Client: The target is ribulose phosphate epimerase from Vibrio: MNSRNWLQGNGVRRLSVGVTAADWRNITDSLAALDPKSEWLHLDVMDGQFCPKLTCGAWLIDALPKGFIIDAHVMTYSALAQAMQLAKNGAHIVTLQYEALENAVDALLALEPYRVSYQGNDFPLMRGISLCPETDLDVINALLPHIEMVQLLSLDPRSGEKMEQEAFAARLKELIQRVKDSDHSPMISVDGSMSLSLAEASVALGANIIVSGSALFKDEQLSTNLETWKKHLYR

The starting nanobody is: QVQLVETGGGLVQPGGSLRLSCTASGFTFSDSVMTWYRQAPGKQRELVAVIEPDGDKANYTDSVRGRFTISRDNTKNMVYLQMNSLKPEDTAVYYCNVYSNNSWGQGTQVTVSS

Folding the sequences together gives this model.
């Protein structure tokens, strides 16, 4: 089994909360309802080149509340350099966007020696790959030996185009079957304008990590929205 | 713009050693991930080793781990590959590169034969 996958556990299901949707004028208060034992923090790192948004980098980790698993998603053409900086700044998971990489296996190999600290203990950096909606799932075959997480996007960050929910569920089901048929067991993460109904369907299919941002922060009611999502997703 | 010059190849017996050198220019070397690749006749180019910009961490493909060592000298814009315990299957043209660059140098031929 993959001993590098130190966050994987039987029945583990987590919300990874997209901090981009928080109120950055008051980020500590904006995230106050989150429990580091229950939720992860999700960072979307975008360069304005691979996709039209320009967001944050590794520096943001220093401004976030302590104690959380930091789940970074790197959507930049300088992906390896950004991932190295995120790891050095305390990200526990760095997920590279497949379509931004020249050679994904080479990038994953370069990250293999990195280690991270959590609760006073030293662990391997967890490495992920994220796939845009139209990317052929066959690409994962060469990547599976090198990743601890695979992420499926329901929305293409380059165009903003969303998949139909039934099409996404079918694609997720196929991904999960391919992972089951392999010798590897990465965690399955889903992201991309997640509704509660799609998140429930994804968990029912076997997804481990649900990324959600704006839906959780809607109407400045993170505490209420979080309780609703946890009730339906954490069992 | 990126220029890469590989040297140090040659003919060596199985079990022997060679040290390859790469002189790099046209980019900020000390900020760059450097790599070695190799290509045997009729095969695709494959990664051999990779080293981070400050030289602190390196990694290797499984077939060379424990036998090859990548290193760098940022004061000279040089990257090296020390190859020990060479085997016939290490026979290839060896290339250095900066990560994500699509231009290649001429490479240096390594031939391991008795």
């Amino acid at each position: 089994m993959n001993s590098r996958n130190w966050l994987q556990g039987n029945g583990v299901r987590r919300l990874s909360v997209g901090v981009t949707a928080a109120d950055w004028r008051n980020i500590t208060d904006s995230l106050a309802a989150l429990d580091p034992k229950s939720e992860w923090l999700h960072l979307d790192v975008m360069d304005g080149q691979f996709c039209p948004k320009l967001t944050c980098g590794a520096w943001l980790i220093d401004a976030l509340p302590k104690g959380f698993i930091i789940d970074a998603h790197v959507m930049t053409y300088s992906a390896l350099a950004q991932a190295m900086q995120l790891a050095k700044n305390g990200a526990h998971i760095v997920t590279l966007q497949y379509e931004a990489l020249e050679n994904a296996v080479d990038a994953l190999l370069a990250l293999e020696p990195y280690r991270v600290s959590y609760q006073g203990n030293d662990f391997p950096l967890m490495r992920g790959i994220s796939l845009c909606p139209e990317t052929d799932l066959d690409v994962i075959n060469a990547l599976l030996p090198h990743i601890e997480m695979v992420q499926l996007l329901s929305l293409d960050p380059r165009s903003g185009e969303k998949m139909e929910q039934e099409a996404f569920a079918a694609r997720l089901k196929e991904l999960i079957q391919r992972v089951k048929d392999s010798d590897h067991s990465p965690m399955i993460s889903v992201d991309g304008s997640m509704s509660l109904s799609l998140a429930e369907a994804s968990v029912a299919l076997g997804a481990n990590i649900i990324v959600s941002g704006s839906a959780l922060f809607k109407d400045e009611q993170l505490s209420t929205n979080l309780e609703t999502w946890k009730k339906h997703l954490y069992r | 713009q990126v220029q890469l010059v590989e040297t140090g190849g040659g003919l060596v017996q199985p079990g022997g050693s060679l040290r390859l050198s790469c002189t790099a220019s046209g980019f900020t070397f000390s900020d760059s991930v450097m790599t070695w690749y190799r290509q045997a006749p009729g095969k695709q180019r494959e990664l051999v080793a990779v080293i981070e910009p400050d030289g602190d961490k390196a990694n290797y493909t499984d077939s060379v781990r424990g036998r090859f060592t990548i290193s760098r000298d940022n004061t000279k814009n040089m990257v090296y590959l020390q190859m020990n315990s060479l085997k016939p299957e290490d026979t290839a043209v060896y290339y250095c590169n900066v990560y994500s660059n699509n231009s290649w140098g001429q490479g240096t031929q390594v031939t391991v034969s008795s």

Consultant: Every structure and outcome here is a computed prediction, with no experiment behind it.

Client: Numbering sequentially along the nanobody, what happens with methionine in place of Val33, histidine in place of Pro53 and phenylalanine in place of Tyr99?

Consultant: Predicted binding is weaker. The replacements fall in CDR1, CDR2 and CDR3 respectively, but neither design is placed reliably on the target, so contacts cannot explain the difference.

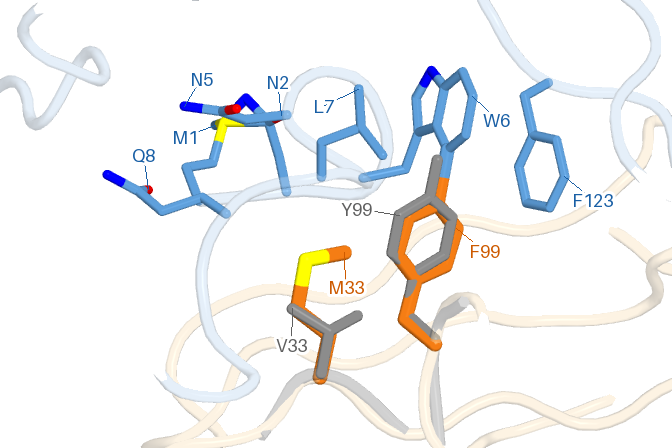
Phenylalanine in place of Tyr99 and methionine in place of Val33, with the parent overlaid on the variant's pose near target Trp6 and Phe123 (old side chains gray, new orange, target blue). Here and below, any dashes link polar atoms that lie close in one sampled model; only those that persist from model to model count as bonds in the text.

Client: And phenylalanine in place of Glu52, in CDR2?

Consultant: That variant comes out behind in the prediction, again without a dependable pose to interpret. The starting nanobody remains the parent sequence.

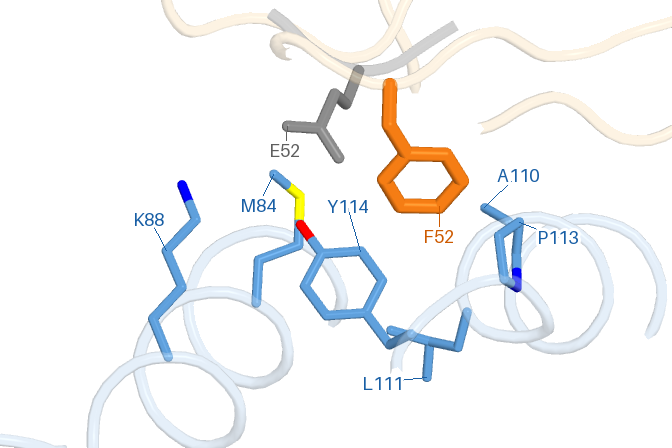
Phenylalanine in place of Glu52, with target Met84, Lys88 and Tyr114.

Client: What about phenylalanine in place of Tyr99 and asparagine in place of Ser100?

Consultant: Predicted binding is far stronger, and this becomes the parent sequence. A previously uncertain CDR3 now has defined contacts. Phe99 rests against target Leu80, Asp106 and Ala107. Asn100 hydrogen-bonds to the backbone of target Tyr77, Ala100 and Glu102, and lies against Leu101 and Glu102. A nonpolar ring plausibly suits the helical patch, and an amide the exposed loop backbone, but their contributions cannot be separated.

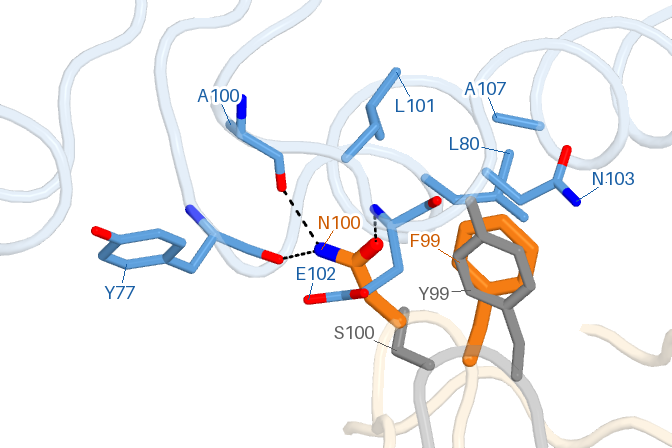
Phenylalanine in place of Tyr99 and asparagine in place of Ser100, with target Tyr77, Leu80 and Glu102.

Client: Aspartate in place of Asn59, tryptophan in place of Phe99 and lysine in place of Asn102?

Consultant: They are predicted to destabilize the complex severely, leaving no trustworthy pose. In the parent sequence, CDR2's Asn59 hydrogen-bonds to the backbone of target Leu109, while Asn102 only grazes target Glu102. Aspartate's side chain cannot donate such a bond, and tryptophan may crowd Phe99's site; either could matter.

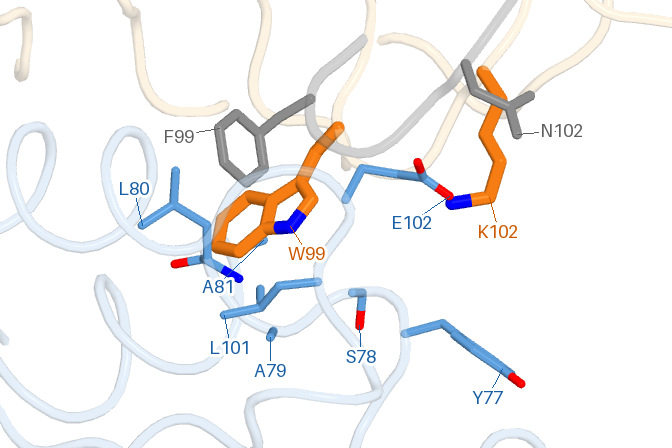
Tryptophan in place of Phe99 and lysine in place of Asn102, overlaid on the parent's pose near target Leu80 and Glu102.

Client: How about arginine in place of Lys57 and leucine in place of Phe99?

Consultant: Predicted binding is much weaker, and the placement becomes uncertain. The parent's Lys57, in CDR2, leans on target Tyr114. Arginine may fit there less well, or leucine may cover less of the patch around target Leu80 than a ring does.

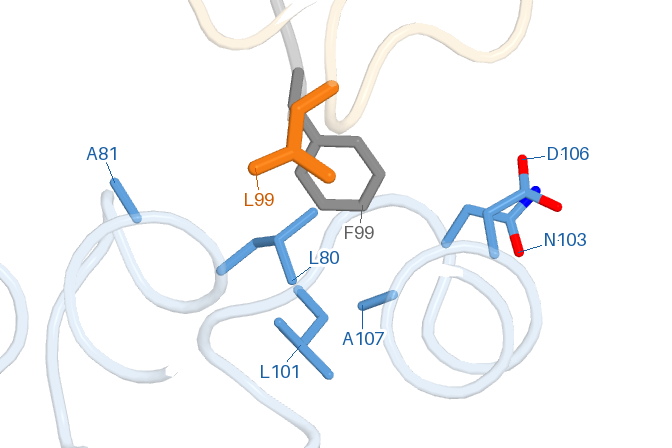
Leucine in place of Phe99, with target Leu80, Asp106 and Ala107.

Client: In CDR1, glutamate in place of Asp31 and tyrosine in place of Val33?

Consultant: The pair comes out far behind in the prediction, with no settled pose. Asp31 only brushes target Ala81, but Val33 nestles against target Leu80, Ala81 and Met84. Tyrosine may be too bulky there, though its effect is not isolated.

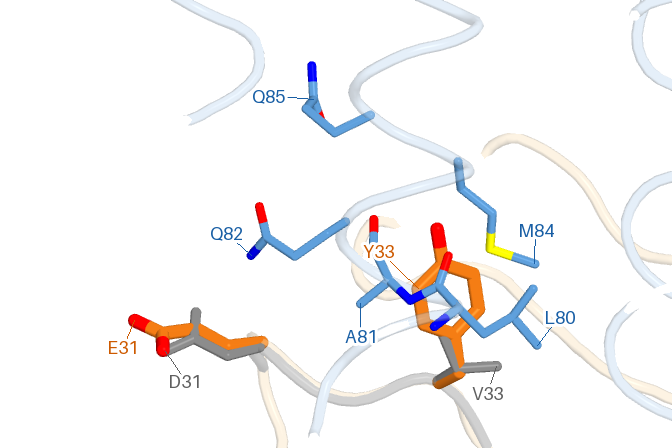
Tyrosine in place of Val33 and glutamate in place of Asp31, overlaid on the parent's pose near target Ala81 and Met84.

Client: Tyrosine in place of Phe99, with histidine in place of Asn100?

Consultant: Predicted binding is far weaker, and the pose is unresolved. The restored hydroxyl may be unwelcome beside target Leu80 and Ala107, or histidine may miss the backbone hydrogen bonds that asparagine makes.

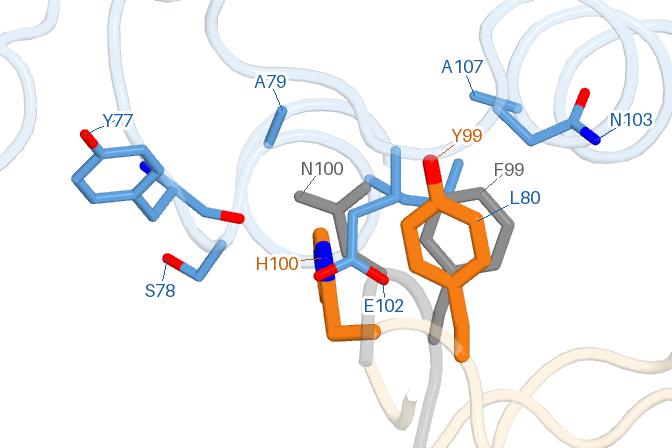
Histidine in place of Asn100 and tyrosine in place of Phe99, with target Tyr77, Leu80 and Glu102.

Client: What of threonine in place of Val50, phenylalanine in place of Glu52 and glutamine in place of Pro53?

Consultant: These CDR2 replacements are predicted to destabilize the complex greatly, and no clear arrangement remains. In the parent sequence, Val50 touches target Ala110 and Pro53 skims target Ala81. Glu52 forms a salt bridge with target Lys88 and a hydrogen bond to Tyr114. Phenylalanine can supply neither, which is one possible cause.

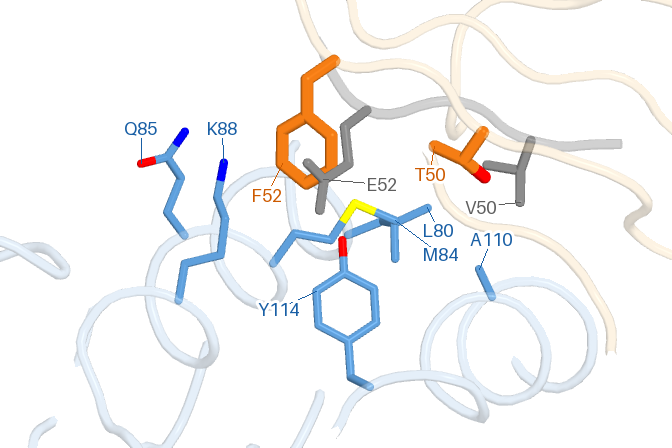
Phenylalanine in place of Glu52 and threonine in place of Val50, with target Lys88, Ala110 and Tyr114.

Client: Glycine in place of Ser32, serine in place of Ala58 and arginine in place of Asn102?

Consultant: This variant comes out ahead in the prediction, and all three replacements enter the parent sequence. Binder positions 32 and 58 make no consistent target contact before or after. In CDR3, Asn102 hardly reaches target Glu102, whereas arginine lies against it and forms a salt bridge. That charge pairing is a plausible explanation, although the other replacements could contribute indirectly.

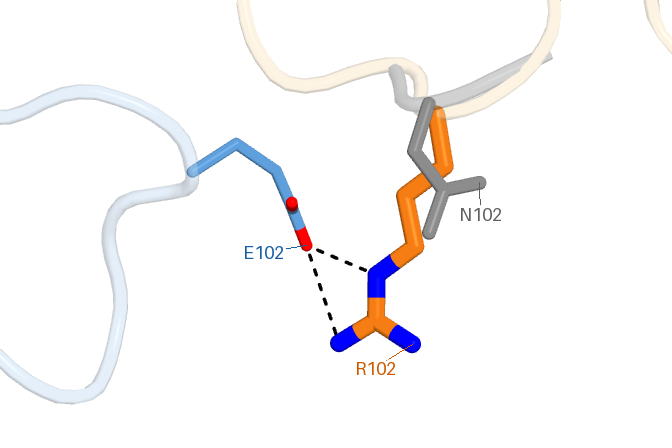
Arginine in place of Asn102, with target Glu102.

Client: And threonine in place of Lys57?

Consultant: It is predicted to stabilize the complex and is carried forward. Lysine contacts target Tyr114, while threonine meets both Pro113 and Tyr114. A short, branched side chain seems to fit this target loop more snugly.

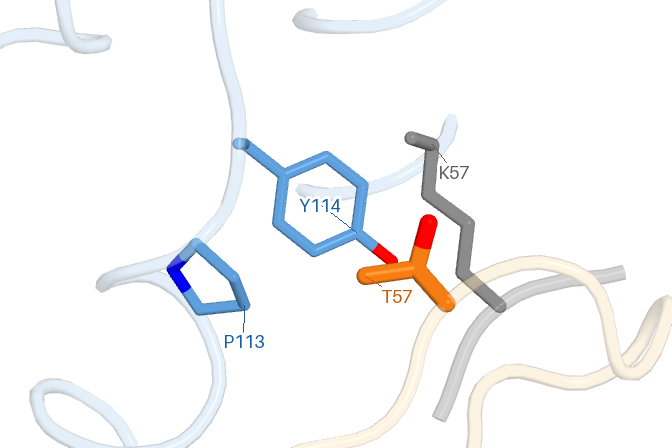
Threonine in place of Lys57, with target Pro113 and Tyr114.

Client: Valine in place of Glu52, with histidine in place of Phe99?

Consultant: Predicted binding is much weaker. Valine keeps contact with target Met84 but loses the bonds to Lys88 and Tyr114. Histidine retains target Leu80 and Ala107 but not Asp106. Binder Asp56 also loses its salt bridge to target Lys88, and Val33 its contact with target Ala81. New framework contacts from Thr35, Tyr37 and Leu47 apparently do not compensate.

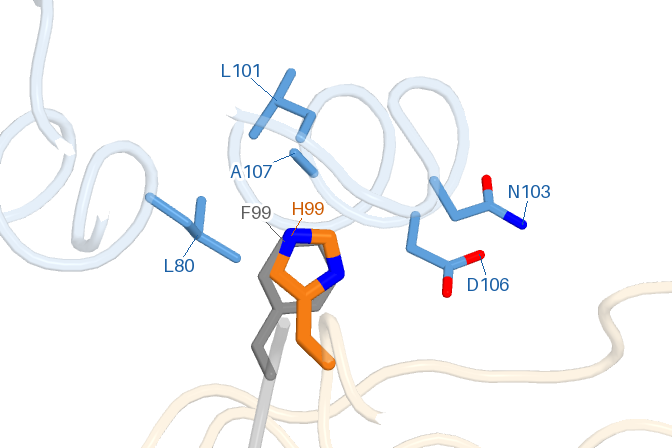
Histidine in place of Phe99, with target Leu80, Asp106 and Ala107.

Client: What does tryptophan in place of Asn100 do?

Consultant: It comes out far behind in the prediction, without a credible pose. The large indole probably cannot reproduce the small amide's hydrogen bonds to the target backbone.

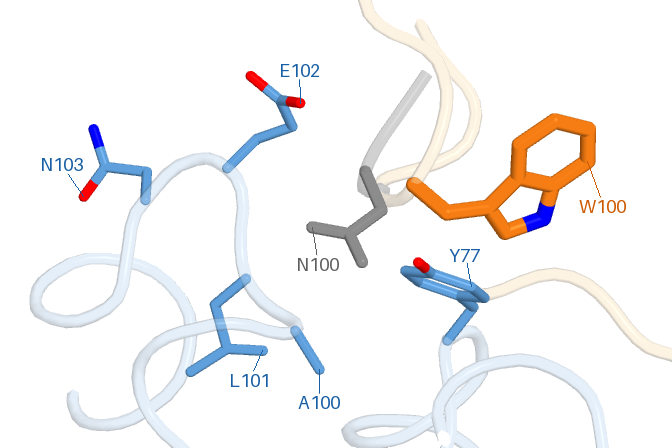
Tryptophan in place of Asn100, overlaid on the parent's pose near target Tyr77, Ala100 and Glu102.

Client: And valine in place of Glu52 by itself?

Consultant: That alone is predicted to destabilize the complex sharply, suggesting that glutamate's bonds to target Lys88 and Tyr114 matter. The pose becomes uncertain, and the contacts do not explain why one survives when His99 is also present.

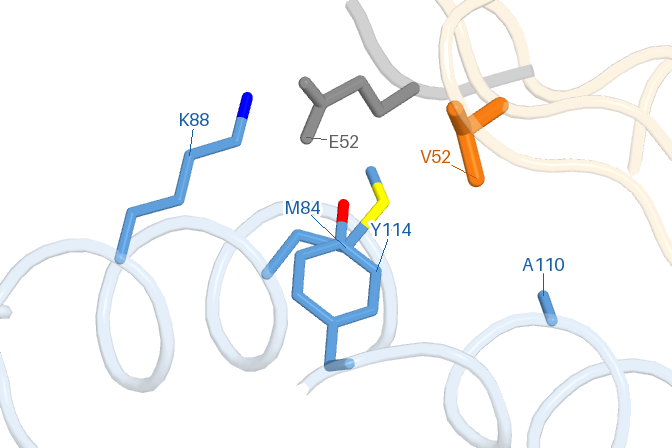
Valine in place of Glu52, with target Met84, Lys88 and Tyr114.

Client: Glutamate in place of Asp56, histidine in place of Asn100 and tyrosine in place of Arg102?

Consultant: Predicted binding is far weaker, with no reliable placement. CDR2's Asp56 pairs with target Lys88, Asn100 bonds to the target backbone, and Arg102 pairs with target Glu102. A longer acid, a bulkier ring or the lost positive charge could each be responsible.

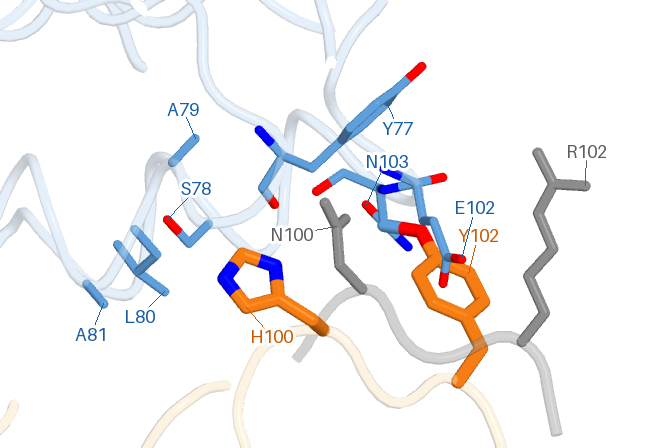
Histidine in place of Asn100 and tyrosine in place of Arg102, with target Tyr77 and Glu102.

Client: Which design is best overall?

Consultant: The one carrying Gly32, Thr57, Ser58, Phe99, Asn100 and Arg102, with predicted binding far stronger than at the start: QVQLVETGGGLVQPGGSLRLSCTASGFTFSDGVMTWYRQAPGKQRELVAVIEPDGDTSNYTDSVRGRFTISRDNTKNMVYLQMNSLKPEDTAVYYCNVFNNRSWGQGTQVTVSS

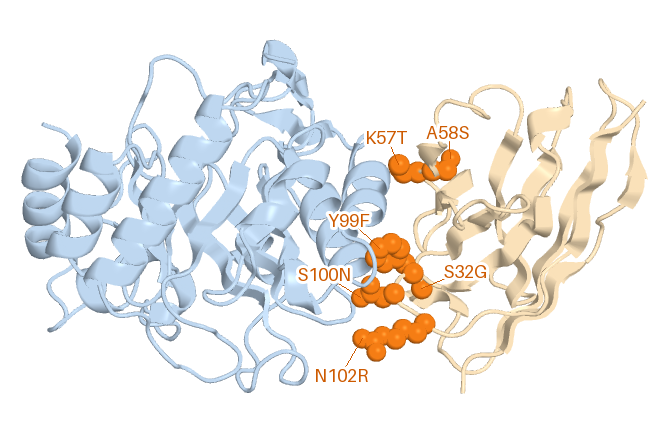
The final complex, with the target pale blue, the binder pale orange and the replaced side chains as orange spheres.

Client: What does this target want from a binder?

Consultant: In CDR3, the predictions favor a nonpolar ring at 99 against target Leu80 and Ala107, a small amide at 100 for the loop backbone, and arginine at 102 opposite target Glu102. In CDR2, they favor acids at 52, 54 and 56 around target Lys88, compact Thr57 beside target Pro113 and Tyr114, and Asn59 bonding to the target backbone. The binder's small hydrophobic Val33 and Val50 cover the helices, while framework Tyr37 and Leu47 meet target Asp106.

The clearest things to avoid are a hydrophobic replacement for Glu52 and a bulky ring at 100. Variants with tryptophan, leucine, tyrosine or histidine at 99, or larger residues at 33, also fall behind in the predictions, though always alongside other replacements.